Designing a minibinder against a DUF4256 protein

The target is a DUF4256 domain-containing protein from Mycoplasmopsis gallinacea, or possibly one domain of it: MENKAYKLLKSLYESKIQKNLRFSWETIQKEILENKEKLDYLKAFFQIGEELELIEYEGSLFLIEMGVNSPSRRSFCYDEQARISRKKFAPENSALEWCKQNNVSLVDEKMYFFIQDLKDIDLKTSSWISTDISLRNLGGAIFGDKRYGRTFIYHNGADSYYSSRGFRTYIKLL

The starting design is a 79-residue minibinder: RTIEIDLDLYKDNPDKANKDMMGQIEYETKEFPGGPIYITLRSDGLEMTMEVDPSLSDEEQEAANRAFVERFQAAARAR

Backbone model:
Amino acid sequence: MENKAYKLLKSLYESKIQKNLRFSWETIQKEILENKEKLDYLKAFFQIGEELELIEYEGSLFLIEMGVNSPSRRSFCYDEQARISRKKFAPENSALEWCKQNNVSLVDEKMYFFIQDLKDIDLKTSSWISTDISLRNLGGAIFGDKRYGRTFIYHNGADSYYSSRGFRTYIKLL
Amino acid sequence: RTIEIDLDLYKDNPDKANKDMMGQIEYETKEFPGGPIYITLRSDGLEMTMEVDPSLSDEEQEAANRAFVERFQAAARAR
Repeated sequence: MENKAYKLLKSLYESKIQKNLRFSWETIQKEILENKEKLDYLKAFFQIGEELELIEYEGSLFLIEMGVNSPSRRSFCYDEQARISRKKFAPENSALEWCKQNNVSLVDEKMYFFIQDLKDIDLKTSSWISTDISLRNLGGAIFGDKRYGRTFIYHNGADSYYSSRGFRTYIKLL
Repeated sequence: RTIEIDLDLYKDNPDKANKDMMGQIEYETKEFPGGPIYITLRSDGLEMTMEVDPSLSDEEQEAANRAFVERFQAAARAR
């Protein structure tokens, strides 16, 4: 696993997804691969994350799920409160609860627009997006996709779920 | 309102597909009381649509969903 983690991270670092990444490989090796806590966190995310990319965003380094389609975890509602509030046919899990269970973060709206500028994603799927507490307290949650070359942000009740809607997670490395 | 179901996501779990259809019907009925609700099934470029009958019990609706999936699969084989 250590050798695989090194190879995978180096491959992502050498990716063409983001050309002006300011973190040097030497820094990544020292601060992540030679840091036991961060290496273990990285390895855990490599076990569960789908189609990951290494990106620099707002001065920090992240590993984030950036596949063209949202990850395979679909037909989840937004959070656990929404899940247990359903009188019938509750989904098996929710996006936020899965994130909590795996110690990862849900992509927020600003980050979603950023990654959509790096790569066209959710052309046939959609992804739940971290929703501000004021909107969530009114019962809703937001999701995003891209159609006609434009990124759209939509809303549904937090308790809705669909087979084409997943969610994207990330971890902060530095 | 149209509920869109990608059957390729359920090929190894048909009970999950039926449960999801029921949950989505319940959600859409709450959001559009009195309006028509449709289910569109998709796989490999084929799609078919059925109108949900609001008078059906949950058991009847589950049977209707299962029958609709069977009709879709028969049409897919005929292509």

The target site consists mostly of loops. One stretch runs from Pro71 to Ser75, another presents the basic Arg86 and Lys88 beside Phe89, and a third runs from Asn156 to Ser163. The binder meets them mainly with its first helix, which includes positions 19 to 30. Below, every residue numbered above 70 is the target's, and the rest are the binder's.

All structures and binding outcomes here come from prediction, and none has been measured. Each round applies mutations to the current lead, initially the starting design, and they carry forward only if the result is superior.

1. In p.Glu26Val + p.Tyr27Phe, the original glutamate forms a salt bridge with target Arg86, and the tyrosine hydrogen-bonds to the backbone of Gly157. Predicted binding is weaker. Val26 still lies against Lys88 and Phe89, and Phe27 keeps the ring's packing, but the polar links are gone, suggesting that packing alone cannot replace them.

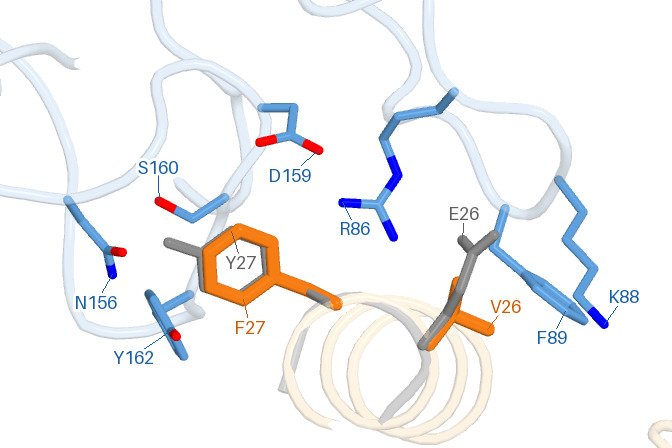
Close-up of p.Glu26Val + p.Tyr27Phe near target Arg86, Phe89 and Asp159, with old side chains gray, new ones orange and target residues blue. These views use one predicted model apiece and draw its polar contacts as dashes; a bond that most other predictions lack is treated as absent in the text.

2. The mutations p.Asp20Gln + p.Met22Trp + p.Gln24Glu alter helix residues that respectively hydrogen-bond to target Ser75, rest on Phe89 and bond to the Tyr161 backbone. The modelled interface deteriorates sharply. The binder cannot be placed reliably, so there are no contacts to show which change is responsible.

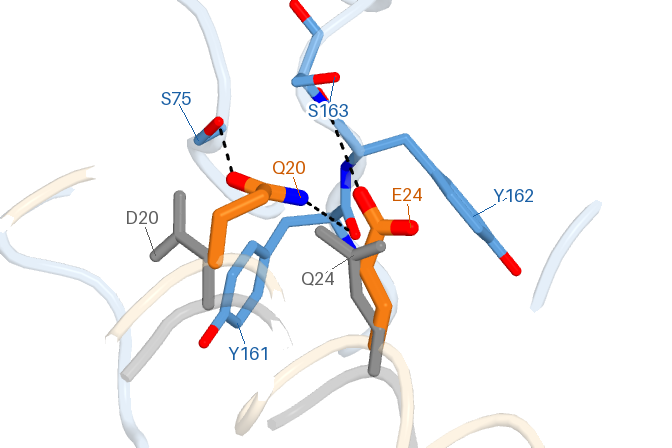
Mutations p.Asp20Gln + p.Gln24Glu with target Ser75, Tyr161 and Tyr162.

3. With p.Ile5Met + p.Lys19Arg, a strand residue lacking steady target contact changes alongside a lysine bonded to the Ala90 backbone. Predicted binding is essentially unchanged, and the current lead stays. Met5 grazes Ser163 and Arg19 forms a salt bridge with Glu92, while Gln24 loses its bond to Tyr161. Gains and losses may cancel.

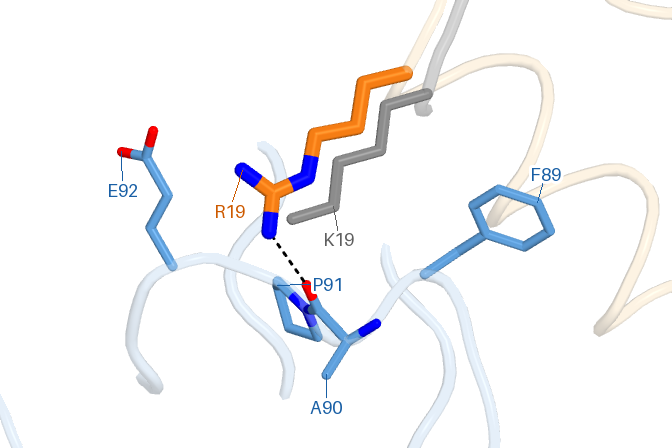
Mutation p.Lys19Arg beside target Ala90 and Glu92.

4. Next, p.Asp20Phe + p.Glu28Asn replaces helix carboxylates that hydrogen-bond to target Ser75 and Tyr162, respectively. The variant is predicted to bind far worse, and no dependable complex emerges. A bulky ring with no hydrogen-bonding group may suit Ser75 poorly, though its effect cannot be separated from that of Asn28.

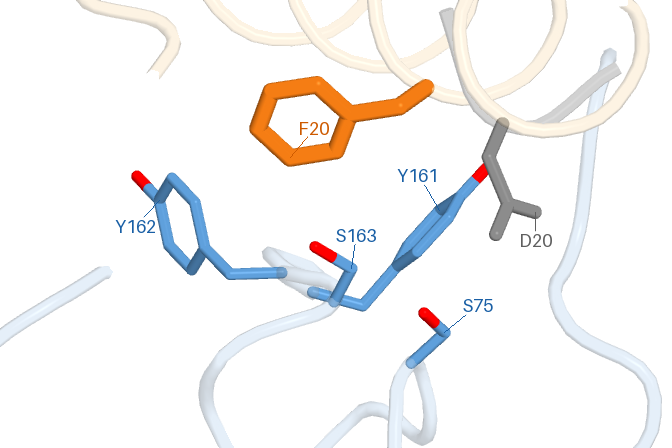
Mutation p.Asp20Phe beside target Ser75 and Tyr161.

5. The pair p.Glu26Thr + p.Glu28Val changes the partners of target Arg86 and Tyr162. The modelled interaction gets much weaker. Thr26 touches only Lys88, Val28 makes no lasting contact, and the Leu9 contact with Ser163 and the Gln24 bond to Tyr161 also go. These short, branched residues probably cost both polar contacts and helix stability.

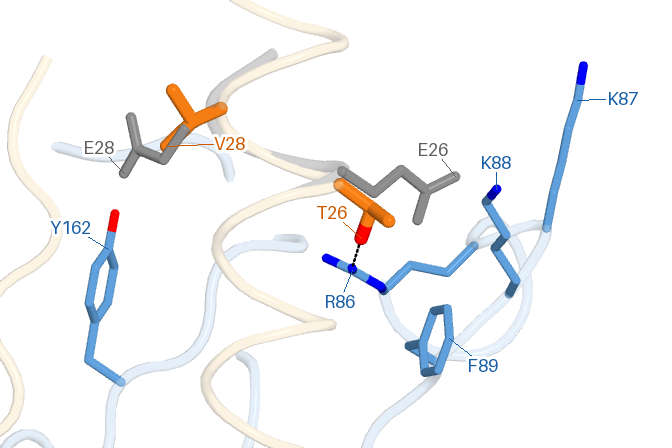
Mutations p.Glu26Thr + p.Glu28Val with target Arg86, Lys88 and Tyr162.

6. In p.Ile5Phe + p.Tyr27Phe + p.Asp58Glu, Ile5 has no steady partner, Tyr27 bonds to target Gly157, and Asp58, on the second helix, pairs with Lys88. The result is inferior by the score. Phe5 only brushes Ser163, and Glu58 keeps the salt bridge. As in round 1, Phe27 lacks the hydroxyl that bonds to Gly157, a plausible cause.

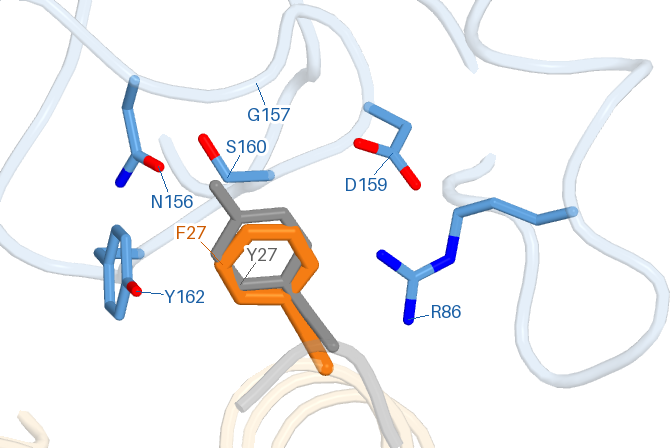
Mutation p.Tyr27Phe among target Asn156, Gly157 and Ser160.

7. The combination p.Glu26Ser + p.Tyr27Leu returns to the helix neighbours that engage target Arg86 and Gly157. Predicted binding is far weaker, and the binder's position is uncertain. Giving up the aromatic ring as well as the charge and hydroxyl may explain a larger drop than in round 1.

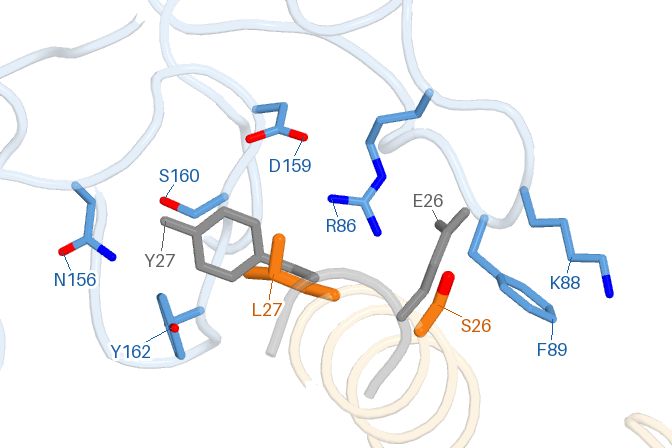
Mutations p.Glu26Ser + p.Tyr27Leu near target Arg86, Lys88 and Asp159.

8. Before p.Asp20Thr + p.Gly23Asn + p.Tyr27Leu, Asp20 bonds to target Ser75, the Gly23 backbone to Arg86, and Tyr27 to Gly157. The modelled interface deteriorates greatly, leaving no trustworthy arrangement to inspect. Glycine lets a helix approach closely, so asparagine might crowd the target, but any of these changes could contribute.

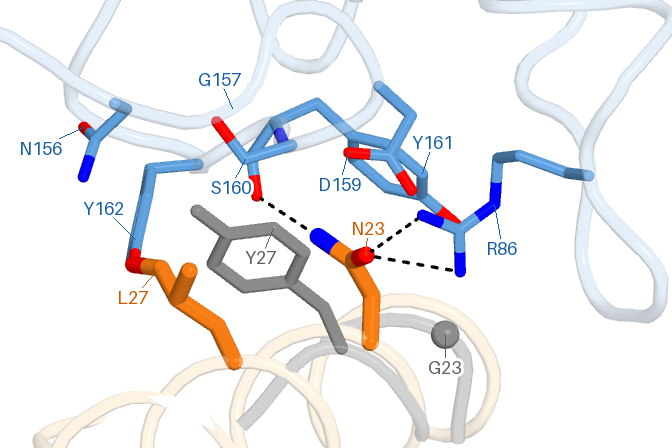
Mutations p.Gly23Asn + p.Tyr27Leu with target Arg86, Gly157 and Tyr161.

9. The set p.Lys19Leu + p.Asp20Gln + p.Glu62Ala replaces the hydrogen-bond partners of target Ala90 and Ser75, plus a second-helix residue that skims Phe89. This design is predicted to bind worse. Leu19 meets Phe89 and Tyr161, Gln20 bonds to Ser75 and the Tyr161 backbone, and Lys16 pairs with Glu92. The Ala90 bond and Gln24's bond to Tyr161 disappear, but the contacts do not clearly explain the decline.

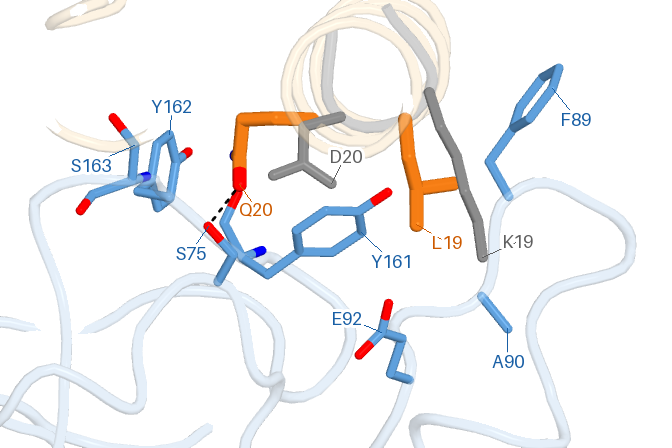
Mutations p.Lys19Leu + p.Asp20Gln near target Ser75, Phe89 and Tyr161.

10. In p.Tyr10His + p.Glu26Asp + p.Tyr27Ile, a loop tyrosine resting on target Ser163 changes along with the partners of Arg86 and Gly157. The modelled interaction gets weaker. His10 bonds to Ser163 and Asp26 preserves the salt bridge, whereas Ile27 loses Gly157 and Asp159, making position 27 the likeliest cause.

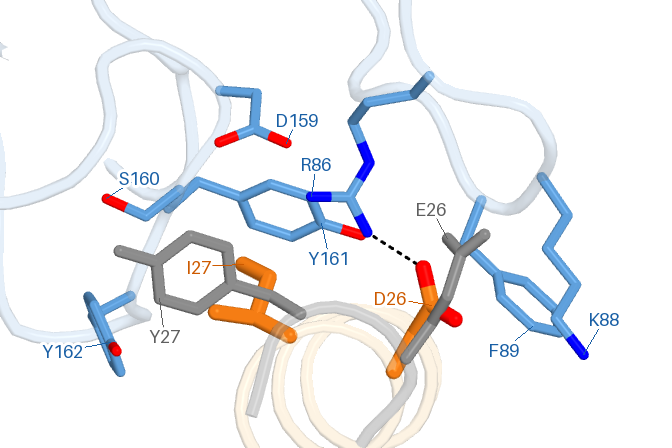
Mutations p.Glu26Asp + p.Tyr27Ile beside target Arg86, Phe89 and Ser160.

11. The mutations p.Glu26Ser + p.Tyr27Arg + p.Glu28Asp cover consecutive residues linked to target Arg86, Gly157 and Tyr162. By the score, the variant is far inferior, and its binding mode is unresolved. Removing an acid and adding a positive charge near Arg86 may be electrostatically unfavorable.

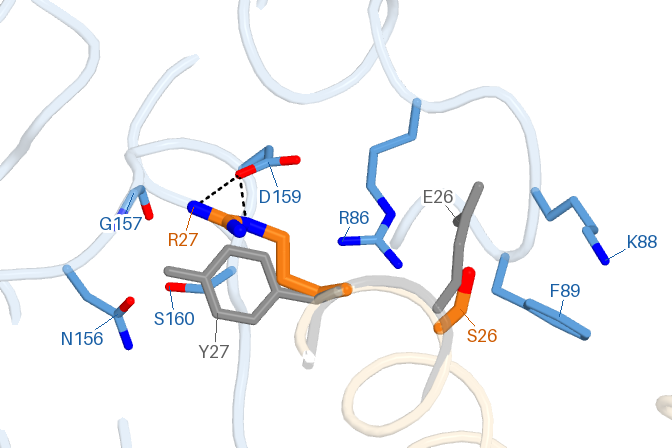
Mutations p.Glu26Ser + p.Tyr27Arg with target Arg86, Lys88 and Gly157.

12. With p.Tyr10Ser + p.Tyr27Asn, small polar residues replace the rings lying against target Ser163 and against Gly157, Asp159 and Ser160. The modelled interface deteriorates. Ser10 has no steady contact, and Asn27 bonds to Arg86 and the Tyr161 backbone, while Gly23 and Gln24 lose their bonds to those same partners. The new bonds seem to displace existing ones.

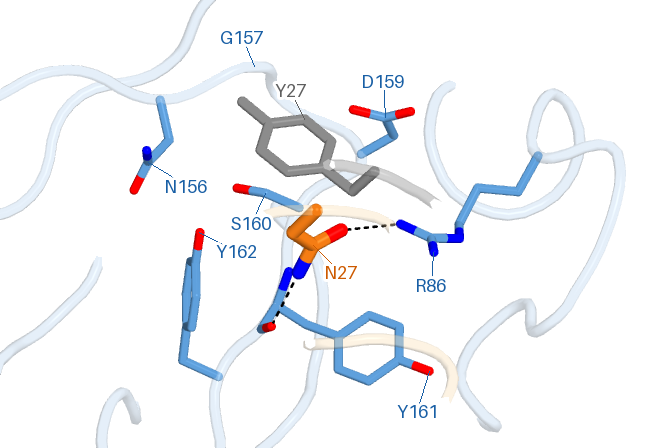
Mutation p.Tyr27Asn among target Arg86, Gly157 and Tyr161.

13. The pair p.Asp6Ser + p.Glu26Leu changes a strand residue that grazes target Ser163 and the acid paired with Arg86. Predicted binding is much weaker. Ser6 still grazes Ser163 and Leu26 still leans on Lys88 and Phe89, so the missing salt bridge is the most probable explanation.

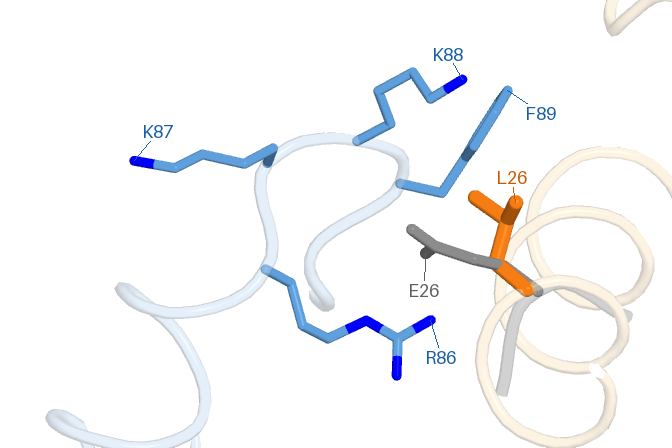
Mutation p.Glu26Leu beside target Arg86, Lys88 and Phe89.

14. In p.Asp20Pro + p.Tyr27His, the outgoing residues bond to target Ser75 and Gly157. The design is predicted to bind much worse, with no reliable placement on the target. Proline lacks a backbone NH and may distort the helix, while histidine may be too short to reach Gly157.

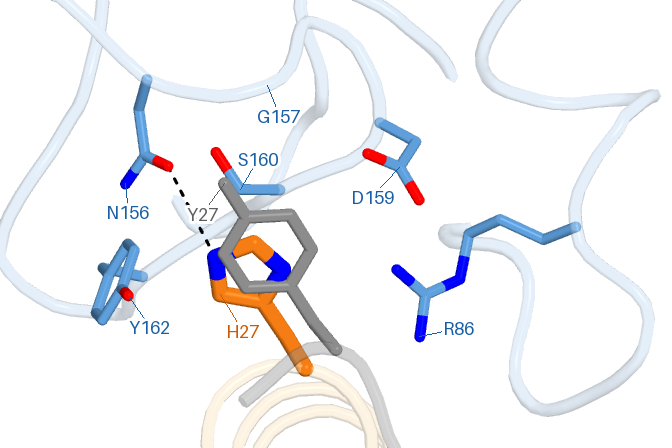
Mutation p.Tyr27His near target Gly157, Asp159 and Ser160.

15. Next, p.Lys19Leu + p.Tyr27Asn replaces side chains that bond to the target backbone at Ala90 and Gly157. The modelled interaction gets far weaker. Leu19 makes only glancing contacts, Asn27 again turns to Arg86, and Gln24 loses its Tyr161 bond. Asparagine apparently cannot supply the reach and broad surface of tyrosine.

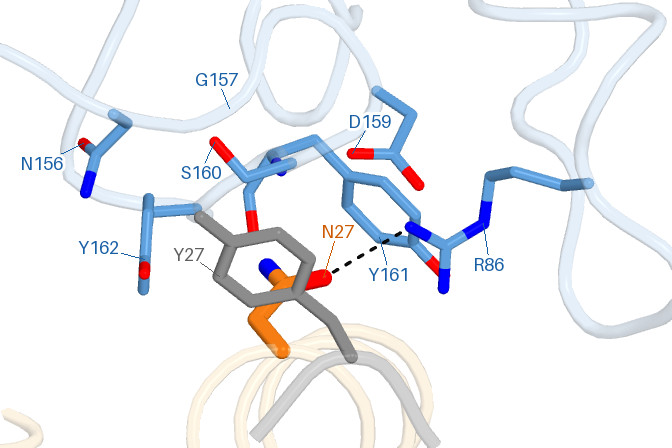
Mutation p.Tyr27Asn with target Arg86, Gly157 and Ser160.

16. The set p.Tyr10Trp + p.Lys19Ala + p.Glu26Leu alters the partners of target Ser163, Ala90 and Arg86. It is greatly inferior by the score. Trp10 lies against Ser75, the backbones of Ala19 and Asp6 bond to Tyr161 and Ser163, and Lys16 pairs with Glu92. These gains seemingly cannot offset the lost Arg86 salt bridge, a loss shared with round 13.

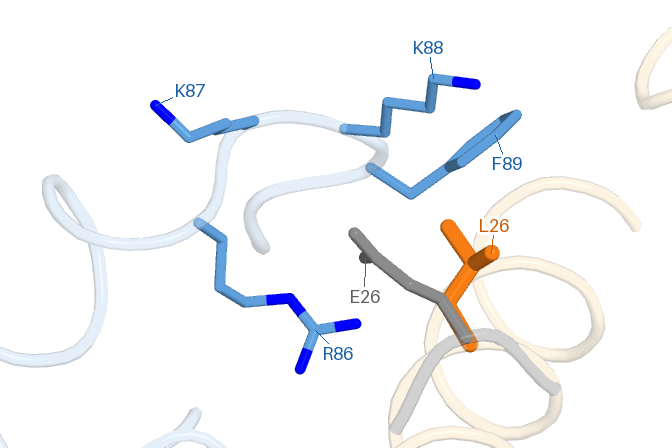
Mutation p.Glu26Leu near target Arg86, Lys88 and Phe89.

17. In p.Leu9Trp + p.Ile39Val, the loop leucine rests on target Ser163, while the isoleucine, in the second strand, has no steady target contact. The modelled interface improves, and this variant becomes the current lead. Trp9 keeps Ser163 and also reaches Arg74, whereas Val39 stays out of contact. A broad indole ring suits packing against arginine and probably supplies the gain, although neither mutation is tested alone.

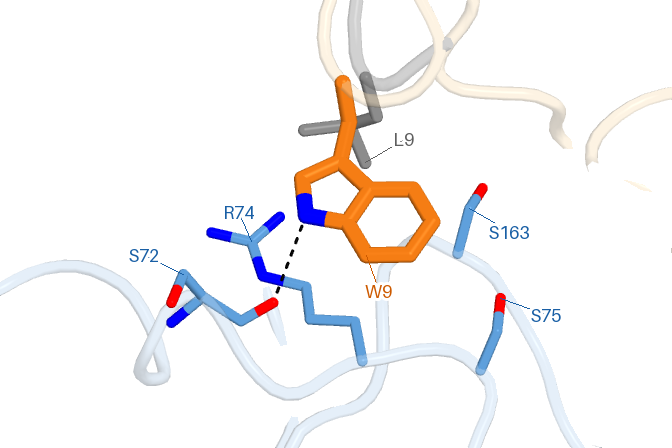
Mutation p.Leu9Trp with target Ser72, Arg74 and Ser163.

18. On that lead comes p.Gln24Glu + p.Glu26Asp + p.Pro54Leu. Here Gln24 lies against target Tyr161 and Tyr162, Glu26 pairs with Arg86, and the loop residue Pro54 has no steady partner. Predicted binding is stronger, so all three mutations are kept. Glu24 stays against Tyr162 and bonds to the Ser163 backbone, Asp26 retains the salt bridge, Leu54 remains off the interface, and Asp20 no longer touches Tyr161. A carboxylate is a good acceptor for a backbone NH, which may help, but the credit cannot be assigned. Glu24 and Asp26 also appear in rounds 2 and 10, so a mutation should not be dismissed on one combination.

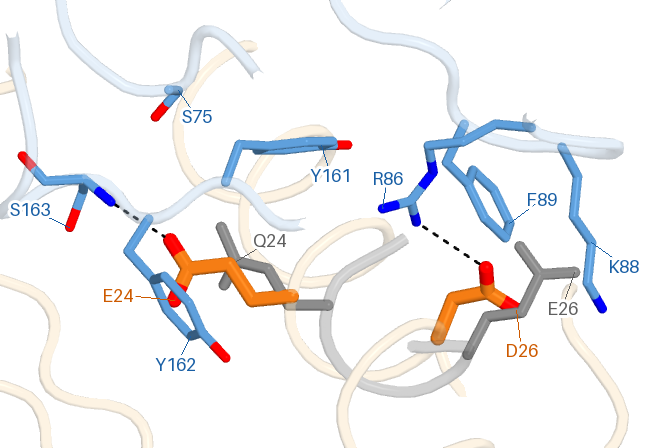
Mutations p.Gln24Glu + p.Glu26Asp with target Arg86, Tyr162 and Ser163.

The best design overall carries p.Leu9Trp + p.Gln24Glu + p.Glu26Asp + p.Ile39Val + p.Pro54Leu. It is predicted to bind far better than the start, and its interface is modelled with confidence.

Its sequence is: RTIEIDLDWYKDNPDKANKDMMGEIDYETKEFPGGPIYVTLRSDGLEMTMEVDLSLSDEEQEAANRAFVERFQAAARAR

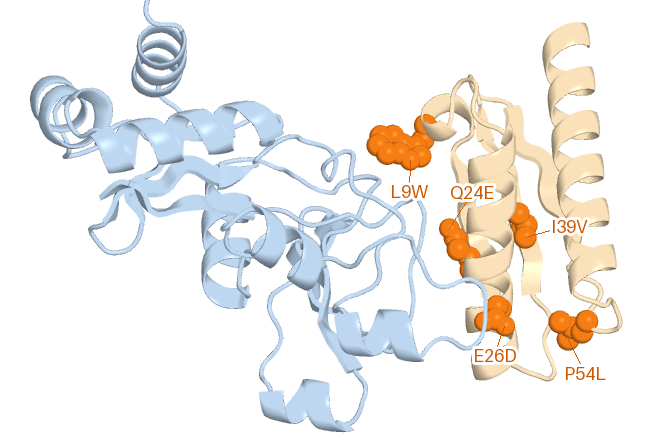
The whole final complex, with the target pale blue, the binder pale orange and side chains that differ from the start as orange spheres.

Against this target, the predictions favor an acidic helix face built around a tyrosine. Position 26 calls for a carboxylate, Asp or Glu, to pair with target Arg86 while lying against Lys88 and Phe89. Position 27 calls for tyrosine, whose hydroxyl reaches the Gly157 backbone and whose ring covers Asp159 and Ser160. Every variant lacking either feature is inferior by the score, though each carries more than one mutation.

Around this core, the favored design keeps Asp20 bonded to target Ser75, Gly23 close to Arg86, Glu24 at the Ser163 backbone and Glu28 at Tyr162. Met22 rests on Phe89, and Asp58 pairs with Lys88. In the binder's loop, the predictions favor large aromatics, with Trp9 finally lying against Ser72 and Arg74, and Tyr10 against Ser163. They argue against neutral residues at 26 and substitutes for Tyr27 and, more tentatively, against replacing Asp20, Gly23 or Glu28.